The starting design was a 66-residue minibinder set against a DUF2867 domain-containing protein from Actinomycetota, with its strands and second helix resting on a largely helical part of the target.

Target sequence: MPAIVQEREVPAHITAAGAMDRPDYVDLFTVVAGQAPGRSPEEWARTALSGAGVGGQILWRIVLGLRLEPSPDAIGGWTIGDRTPTWIRLEADSWLLRAHVVFSLDDERLSVATIIRYERPFAALVWSLASVVHRRAMPYLLSRAVAKLSEGSER

Starting design: MELIAAFALPYDEDEVVVLVIYKKDGDYYPIFYLVDEDDLEDFVKDNGLYKNLNKDDLFDDFFFDN

The two are predicted to dock like this:
């Protein structure tokens, strides 16, 4: 069974990959048991985001107001801001806030950072409520992603 | 408005976030409530939330694509 933990400290290289000046909120979830060796940060991101059902779309598009537009330069509507062999940064914004999500590999171990900057004072309240759902959802999405990527590893 | 889902999620030591989702004419209307834990049972009763509240498998079905 995969095990996902929320980390207290964010490594400097993940903060740098986040590329957000003066963030107001950061969290980090790491897969500590369960593996999908040989998978890229992009494969992890596509698989994790594919797990968001209608409730996840409501949270992103309605509660947070994020503008998620499918394109070749996006994953699930999240714009790819930059990528390397070891991490990918996804970006989205709304009238309320800007969100960056970094999928980062360290020795095949996946960590996902969510980095938020409030663009309006009201955003702090909205995110304080939405983050309750977010923090419950992340372990599930990552556990699902481990299972899905492990299924496909026979190739 | 049709009640689609309601979830009670711990917020802090004294309060619970209740997320209620309504649907009308194809549009979703999520509403967050901050409810004192001591008032939660009355809140659930007064708002008709018994059938949808605190079911983990309903949360998973709503929020995730399995």
């Amino acid at each position: 069974m995969p095990a996902i933990v929320q980390e207290r400290e964010v490594p400097a290289h993940i903060t740098a990959a986040g590329a957000m000046d003066r963030p107001d909120y950061v969290d980090l979830f790491t897969v500590v048991a369960g593996q999908a060796p040989g998978r890229s940060p992009e494969e992890w991101a596509r698989t994790a985001l594919s797990g968001a059902g209608v409730g996840g779309q409501i949270l992103w598009r309605i509660v947070l107001g994020l503008r998620l537009e499918p394109s070749p330069d996006a994953i699930g509507g999240w714009t790819i801001g930059d990528r390397t062999p070891t991490w990918i940064r996804l970006e989205a914004d709304s009238w309320l806030l800007r969100a960056h999500v970094v999928f980062s590999l360290d020795d095949e171990r996946l960590s996902v950072a969510t980095i938020i900057r409030y663009e309006r004072p009201f955003a702090a309240l909205v995110w304080s409520l939405a983050s309750v759902v977010h923090r419950r959802a992340m372990p599930y999405l990552l556990s699902r992603a481990v299972a899905k990527l492990s299924e496909g590893s026979e190739r | 408005m049709e009640l689609i889902a309601a979830f009670a999620l711990p917020y802090d030591e004294d309060e619970v976030v209740v997320l209620v989702i309504y649907k009308k004419d194809g549009d979703y209307y999520p509403i967050f409530y901050l409810v004192d834990e001591d008032d939660l049972e009355d809140f659930v009763k007064d708002n008709g939330l018994y059938k949808n509240l605190n079911k983990d498998d309903l949360f998973d079905d709503f929020f995730f694509d399995n």

From the binder's strands, L9 and Y11 lay on target V132, while Y28, P30, F32 and L34 covered a hydrophobic patch formed by target V54, I58, I62, V63, L129 and A130. The binder's second helix and tail, from D56 to N66, reached the target's glycine-rich stretch from G51 to G55 and the helix bearing R136 and Y140. All structures here were computed, and each change in binding is a model's estimate for that mutant's interface, with nothing measured.

The first mutant, D27E+N54S, was predicted to bind more strongly than the starting design. Neither binder position, in the third strand and a loop respectively, held a steady target contact before or after. Elsewhere, binder I21 settled on target I58 and binder D60 formed a salt bridge with target R136, while binder L9 left that arginine. The benefit was presumably indirect and could not be assigned to either edit. This mutant became the working design.

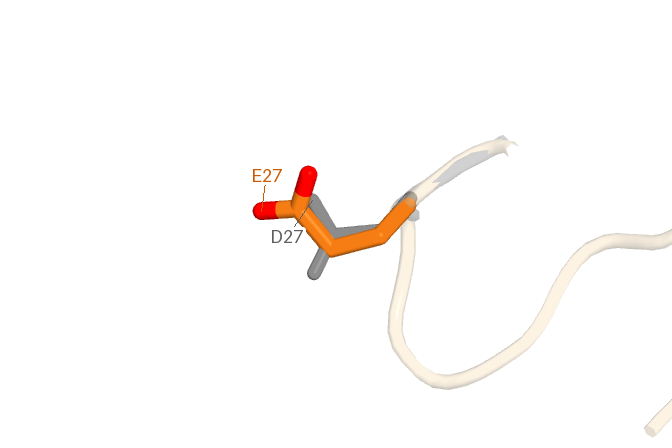
D27E, with no target residue near enough to draw; close-ups show the old side chain in gray, the new one in orange and target residues in blue. Only one of the repeated predictions is pictured each time, with dashes for its possible hydrogen bonds; the discussion ignores those that don't recur across predictions.

With Y28L+F59W, much of the predicted affinity was lost. In the third strand, binder Y28 had touched target V54 and I58, but leucine reached only I58. In the second helix, tryptophan kept the contacts of F59 with target V133 and R136, though the neighbouring D60 lost its salt bridge. Either the shorter reach or the added bulk could have been responsible.

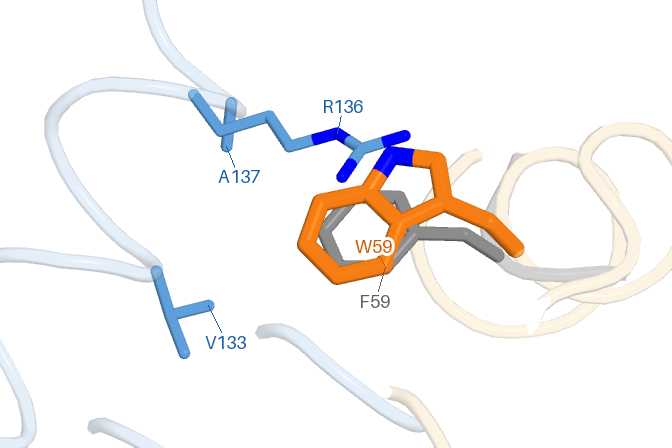
F59W with target V133, R136 and A137.

Judged against the working design, L19I+P30I greatly diminished modelled binding. Binder position 19, in the second strand, only grazed target V133 with either side chain. Binder P30 had nestled against target I58, I62 and V63, and isoleucine gave up I62. Binder I21, F59 and F62 also shed hydrophobic contacts, suggesting a wider disturbance in the fit.

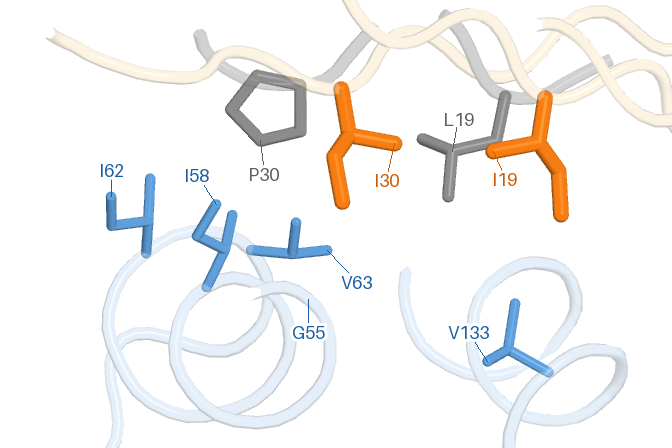
L19I+P30I with target G55, I58, I62, V63 and V133.

The F62Y mutant was expected to bind far worse than the working design. Binder F62, in the second helix, had packed against target V54, G55 and I58 and made backbone hydrogen bonds with V54 and G55. Tyrosine lost the packing on G55 and the bond to V54. Glycine lets a ring lie very close to the backbone, and the added hydroxyl may have spoiled that approach.

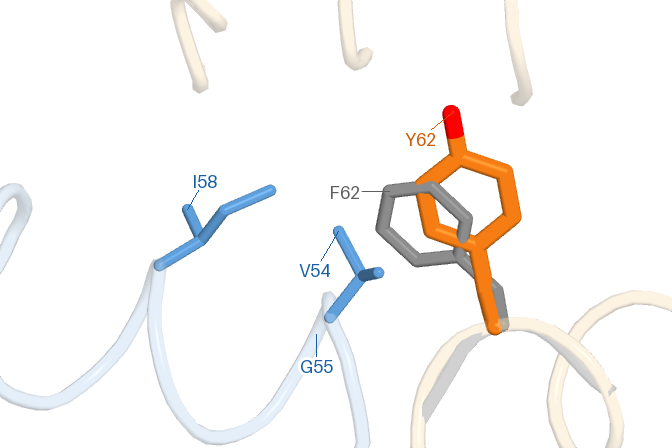
F62Y with target V54, G55 and I58.

For P30I alone, the computed verdict was a severely impaired binder. The contact with target I62 disappeared again, binder I21 left target I58, and binder F62 lost its backbone bond to target V54. This edit was therefore damaging without L19I. Proline's compact ring and constrained backbone probably seated the strand in a way that branched isoleucine could not.

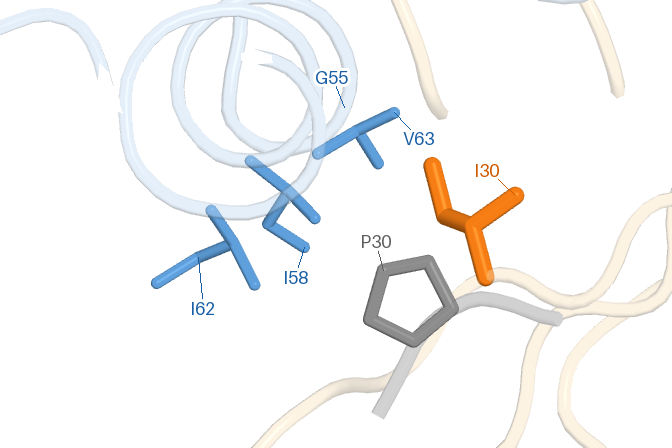
P30I with target G55, I58, I62 and V63.

K45D would, by prediction, leave binding about the same. This position in the binder's first helix had no lasting contact with the target as lysine or aspartate, which likely explained why reversing its charge mattered so little. The edit was not kept.

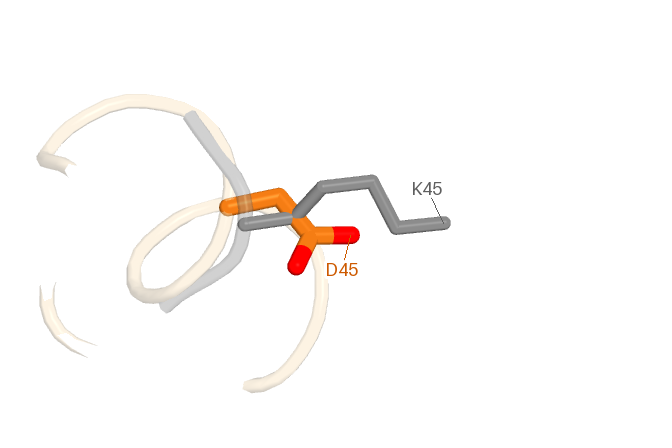
K45D, with no target residue close enough to show.

As a result of D60E+F62Q, predicted affinity fell steeply. Binder D60 had paired with target R136 and leaned on Y140, while binder F62 had covered target V54, G55 and I58. The mutant could not be placed with confidence, so its contacts were unknown. Trading an aromatic ring for a polar amide on a hydrophobic surface was a plausible cause, but the longer acid may also have contributed.

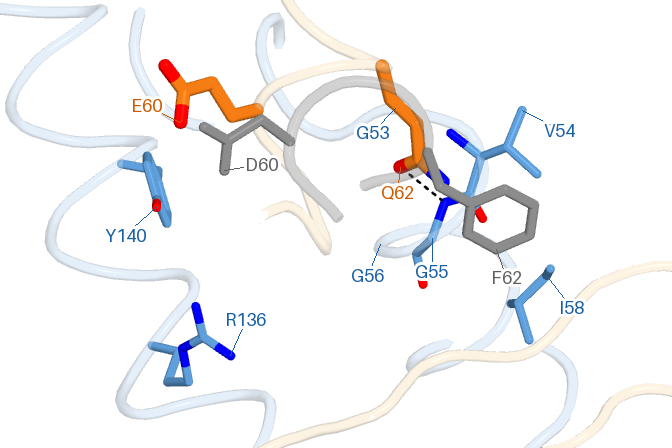
D60E+F62Q with target G53 to G56, I58, R136 and Y140.

On its own, Y28L conferred much poorer predicted binding than the working design. Leucine again held target I58 without reaching V54, and binder F62 lost its backbone bond to V54. Hydrophobicity alone was evidently insufficient here. Since Y28L caused a large loss by itself, the earlier pairing gave no clear reading on F59W.

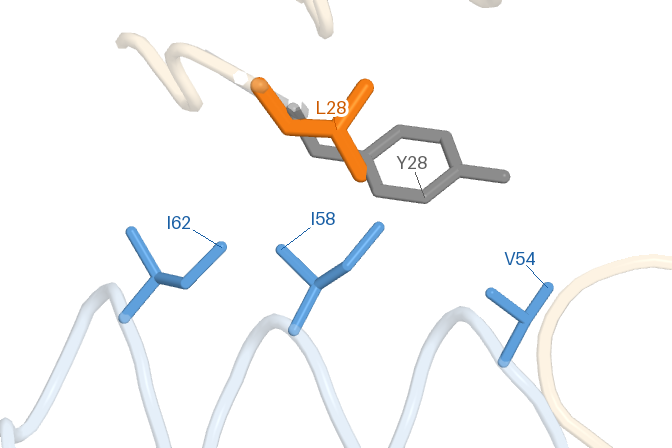
Y28L with target V54, I58 and I62.

Next to the working design, Y11K+K55G bound better in the model. Lysine at binder position 11, in the first strand, kept tyrosine's contact with target V132, presumably through the nonpolar part of its side chain. Binder loop position 55 stayed clear of the target. Binder V17 replaced L9 on target V132 and binder F59 gained target A137, while binder D65 stopped packing against target G51. The two edits were never separated, and both entered the working design.

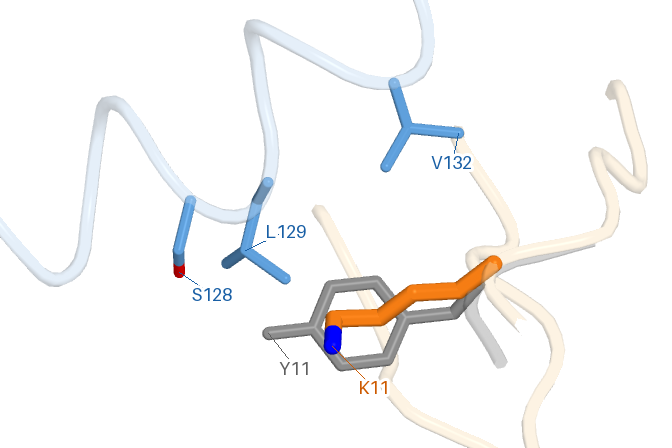
Y11K with target S128, L129 and V132.

The predicted verdict on Y50P was an improved binder. Neither residue at this binder loop position engaged the target, and the only contact gained was between binder F64 and target R144. Proline may have steadied the loop leading toward the second helix, though the contacts did not establish that. Y50P was carried forward.

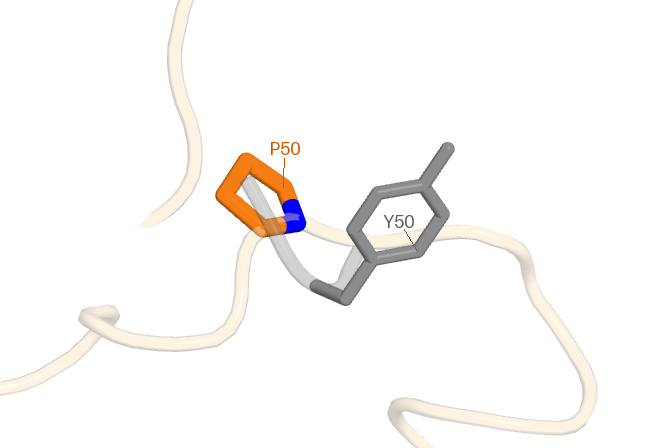
Y50P, with no target residue within drawing range.

D60S+D65N was predicted to make binding weaker. Serine at binder position 60 gave up the salt bridge with target R136 and only brushed Y140. In the tail, asparagine kept the backbone bonds of D65 to target G51 and R144, adding a hydrogen bond to the backbone of target S50 and packing on G51. However, binder F62, F64 and N66 each lost a contact. Removing acids near the target's arginines may have outweighed the additions, although neither edit was tested alone.

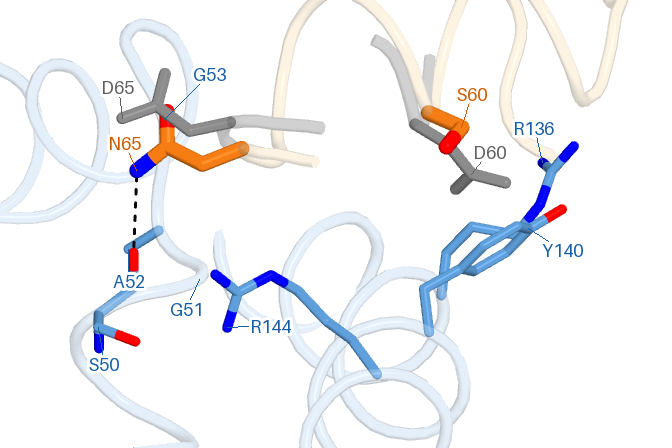
D60S+D65N with target S50 to G53, R136, Y140 and R144.

F59I+D65Y brought a large loss of computed affinity. Isoleucine at binder position 59 kept target R136 and A137 but no longer reached V133. Tyrosine at binder position 65 retained the backbone bonds and spread over target G51, A52 and G53. Binder D60 switched its salt bridge from target R136 to R144, binder D56 moved onto target Y140, and binder F62 and N66 lost hydrogen bonds. The pair appeared to shift the second helix, and the new contacts did not compensate.

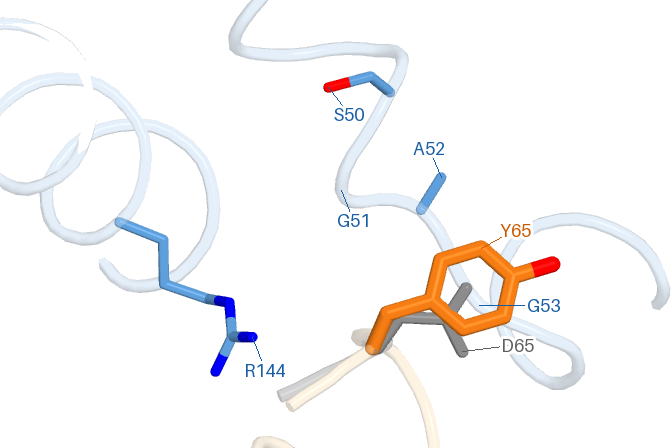
D65Y with target S50, G51, A52, G53 and R144.

Compared with the working design, F32L diminished predicted binding. Binder F32, in the third strand, had spanned target V63, L129, A130 and V133, whereas leucine held only L129 and A130. Binder V17 picked up L129, but the D60 salt bridge and the hold of binder N66 on target Y140 were lost. The ring's value probably lay in bridging two target helices.

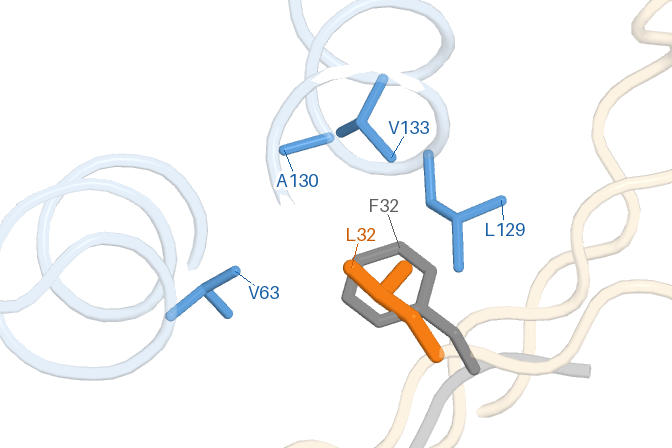
F32L with target V63, L129, A130 and V133.

The F62W mutant was modelled as binding far worse than the working design. Tryptophan kept the backbone bonds to target V54 and G55 and the packing on V54 and I58, but, like tyrosine, it no longer lay against G55. The contact changes were modest for so large a drop. Still, both enlarged rings pointed to a site closely matched to phenylalanine.

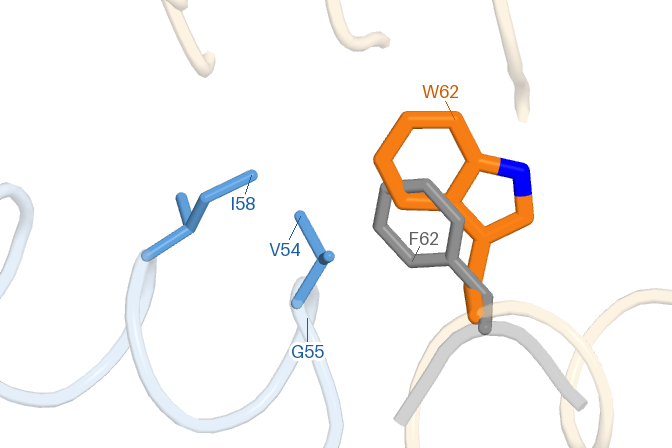
F62W with target V54, G55 and I58.

For P10A+Y28H, the model's verdict was an impaired binder. Binder position 10, in the first strand, skimmed target V132 as either proline or alanine. Histidine at binder position 28 kept target I58 and lost V54, and the backbone bond from binder F62 to V54 went too. Binder F59 and F64 also lost contacts. The resemblance to Y28L suggested that tyrosine's reach mattered, though a share for P10A could not be excluded.

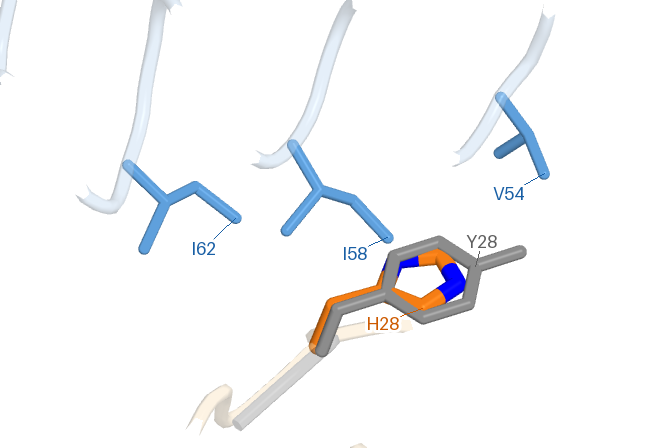
Y28H with target V54, I58 and I62.

F59K+N66R would make binding much weaker, according to the prediction. Lysine at binder position 59 abandoned target V133, R136 and A137 and hardly met Y140. At the binder's last position, arginine exchanged the contacts of N66 with target Y140 for backbone bonds to target R144 and K148. Binder P10 and L58 picked up target R136, but binder D60 lost both R136 and Y140. Placing positive charges near an arginine-bearing helix while removing a ring probably suited this surface poorly.

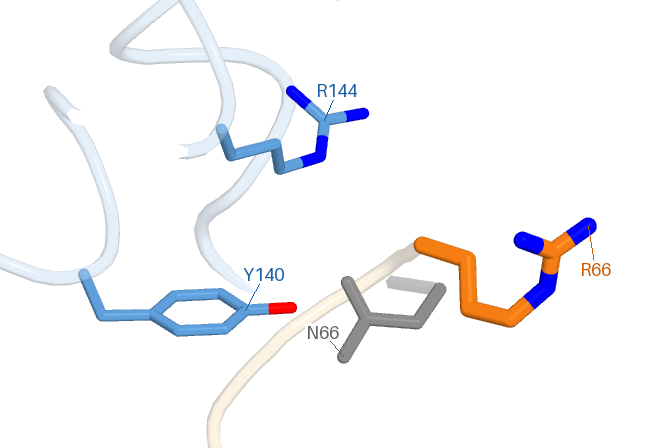
N66R with target Y140 and R144.

With F64H, expected affinity was largely lost. Binder F64, in the tail, had sat among target A137, Y140, L141 and R144, and the histidine mutant yielded no reliable bound arrangement. As this was a single edit, it suggested that the pocket needed a hydrophobic ring that the smaller, more polar imidazole could not replace.

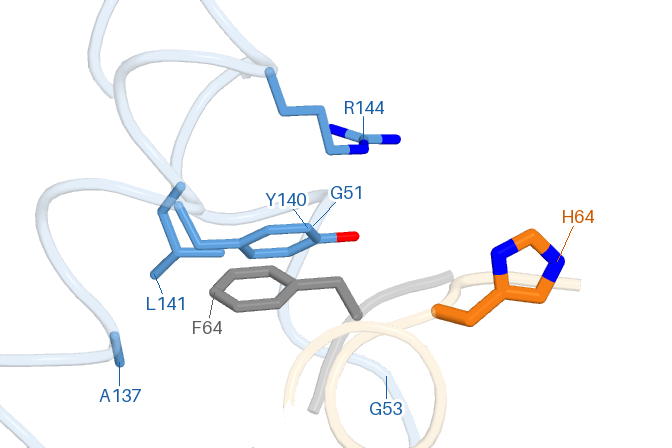
F64H with target G51, G53, A137, Y140, L141 and R144.

Set against the working design, F32A+N66T greatly reduced predicted binding. Alanine at binder position 32 kept only a faint touch on target L129, and threonine at binder position 66 lost target Y140. Binder L9 and V17 also came away from the target. The larger drop than with F32L was consistent with removing more of the bridging side chain, but N66T may have added to it.

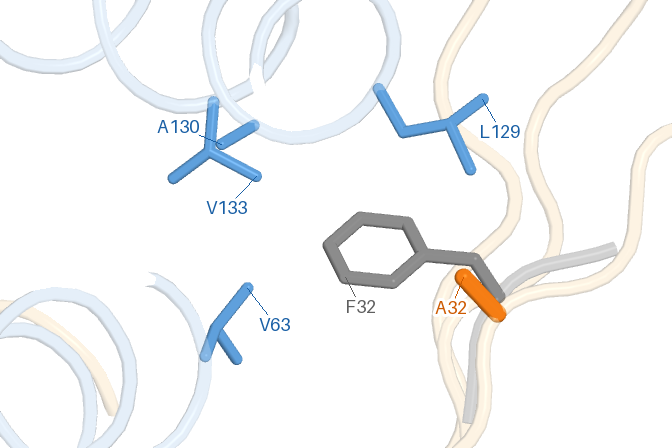
F32A with target V63, L129, A130 and V133.

The best design overall carried Y11K+D27E+Y50P+N54S+K55G. It had a confidently modelled interface and was predicted to bind far better than the start, although only position 11 among the edited sites touched the target.

Final design: MELIAAFALPKDEDEVVVLVIYKKDGEYYPIFYLVDEDDLEDFVKDNGLPKNLSGDDLFDDFFFDN

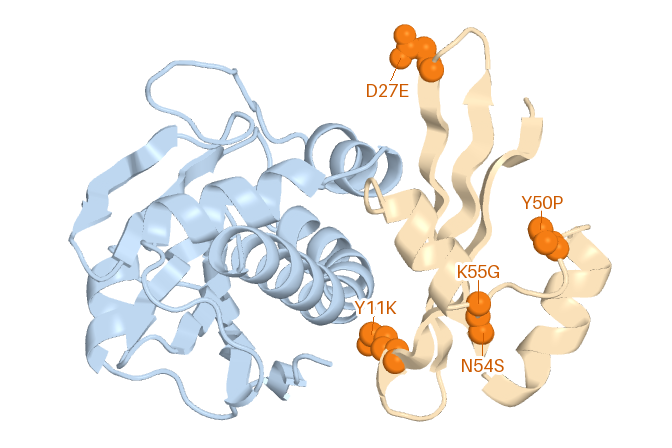
The final complex, with the target in pale blue, the binder in pale orange and side chains that differ from the start as orange spheres.

Against this target, the predictions favored a closely fitted hydrophobic core. On the binder's third strand, that meant tyrosine at 28 to reach target V54 and I58, proline at 30 against target I58, I62 and V63, and phenylalanine at 32 to span target V63 and the L129 to V133 stretch. In the second helix and tail, they favored phenylalanine at 62 over target G55 and at 64 among target A137, Y140, L141 and R144, with backbone hydrogen bonds along the target's glycine-rich stretch. Keeping binder F59 on target V133, D60 paired with target R136, and D65 and N66 in the tail was also supported, though only by combined edits, while binder F63 went untested. The changes to avoid were larger rings at 62, smaller side chains at 28 and 32, isoleucine at 30, a polar ring at 64 and, less certainly, positive charge facing the target's arginines. The predicted gains came from edits at the edge of the interface or away from it, with the core residues left intact.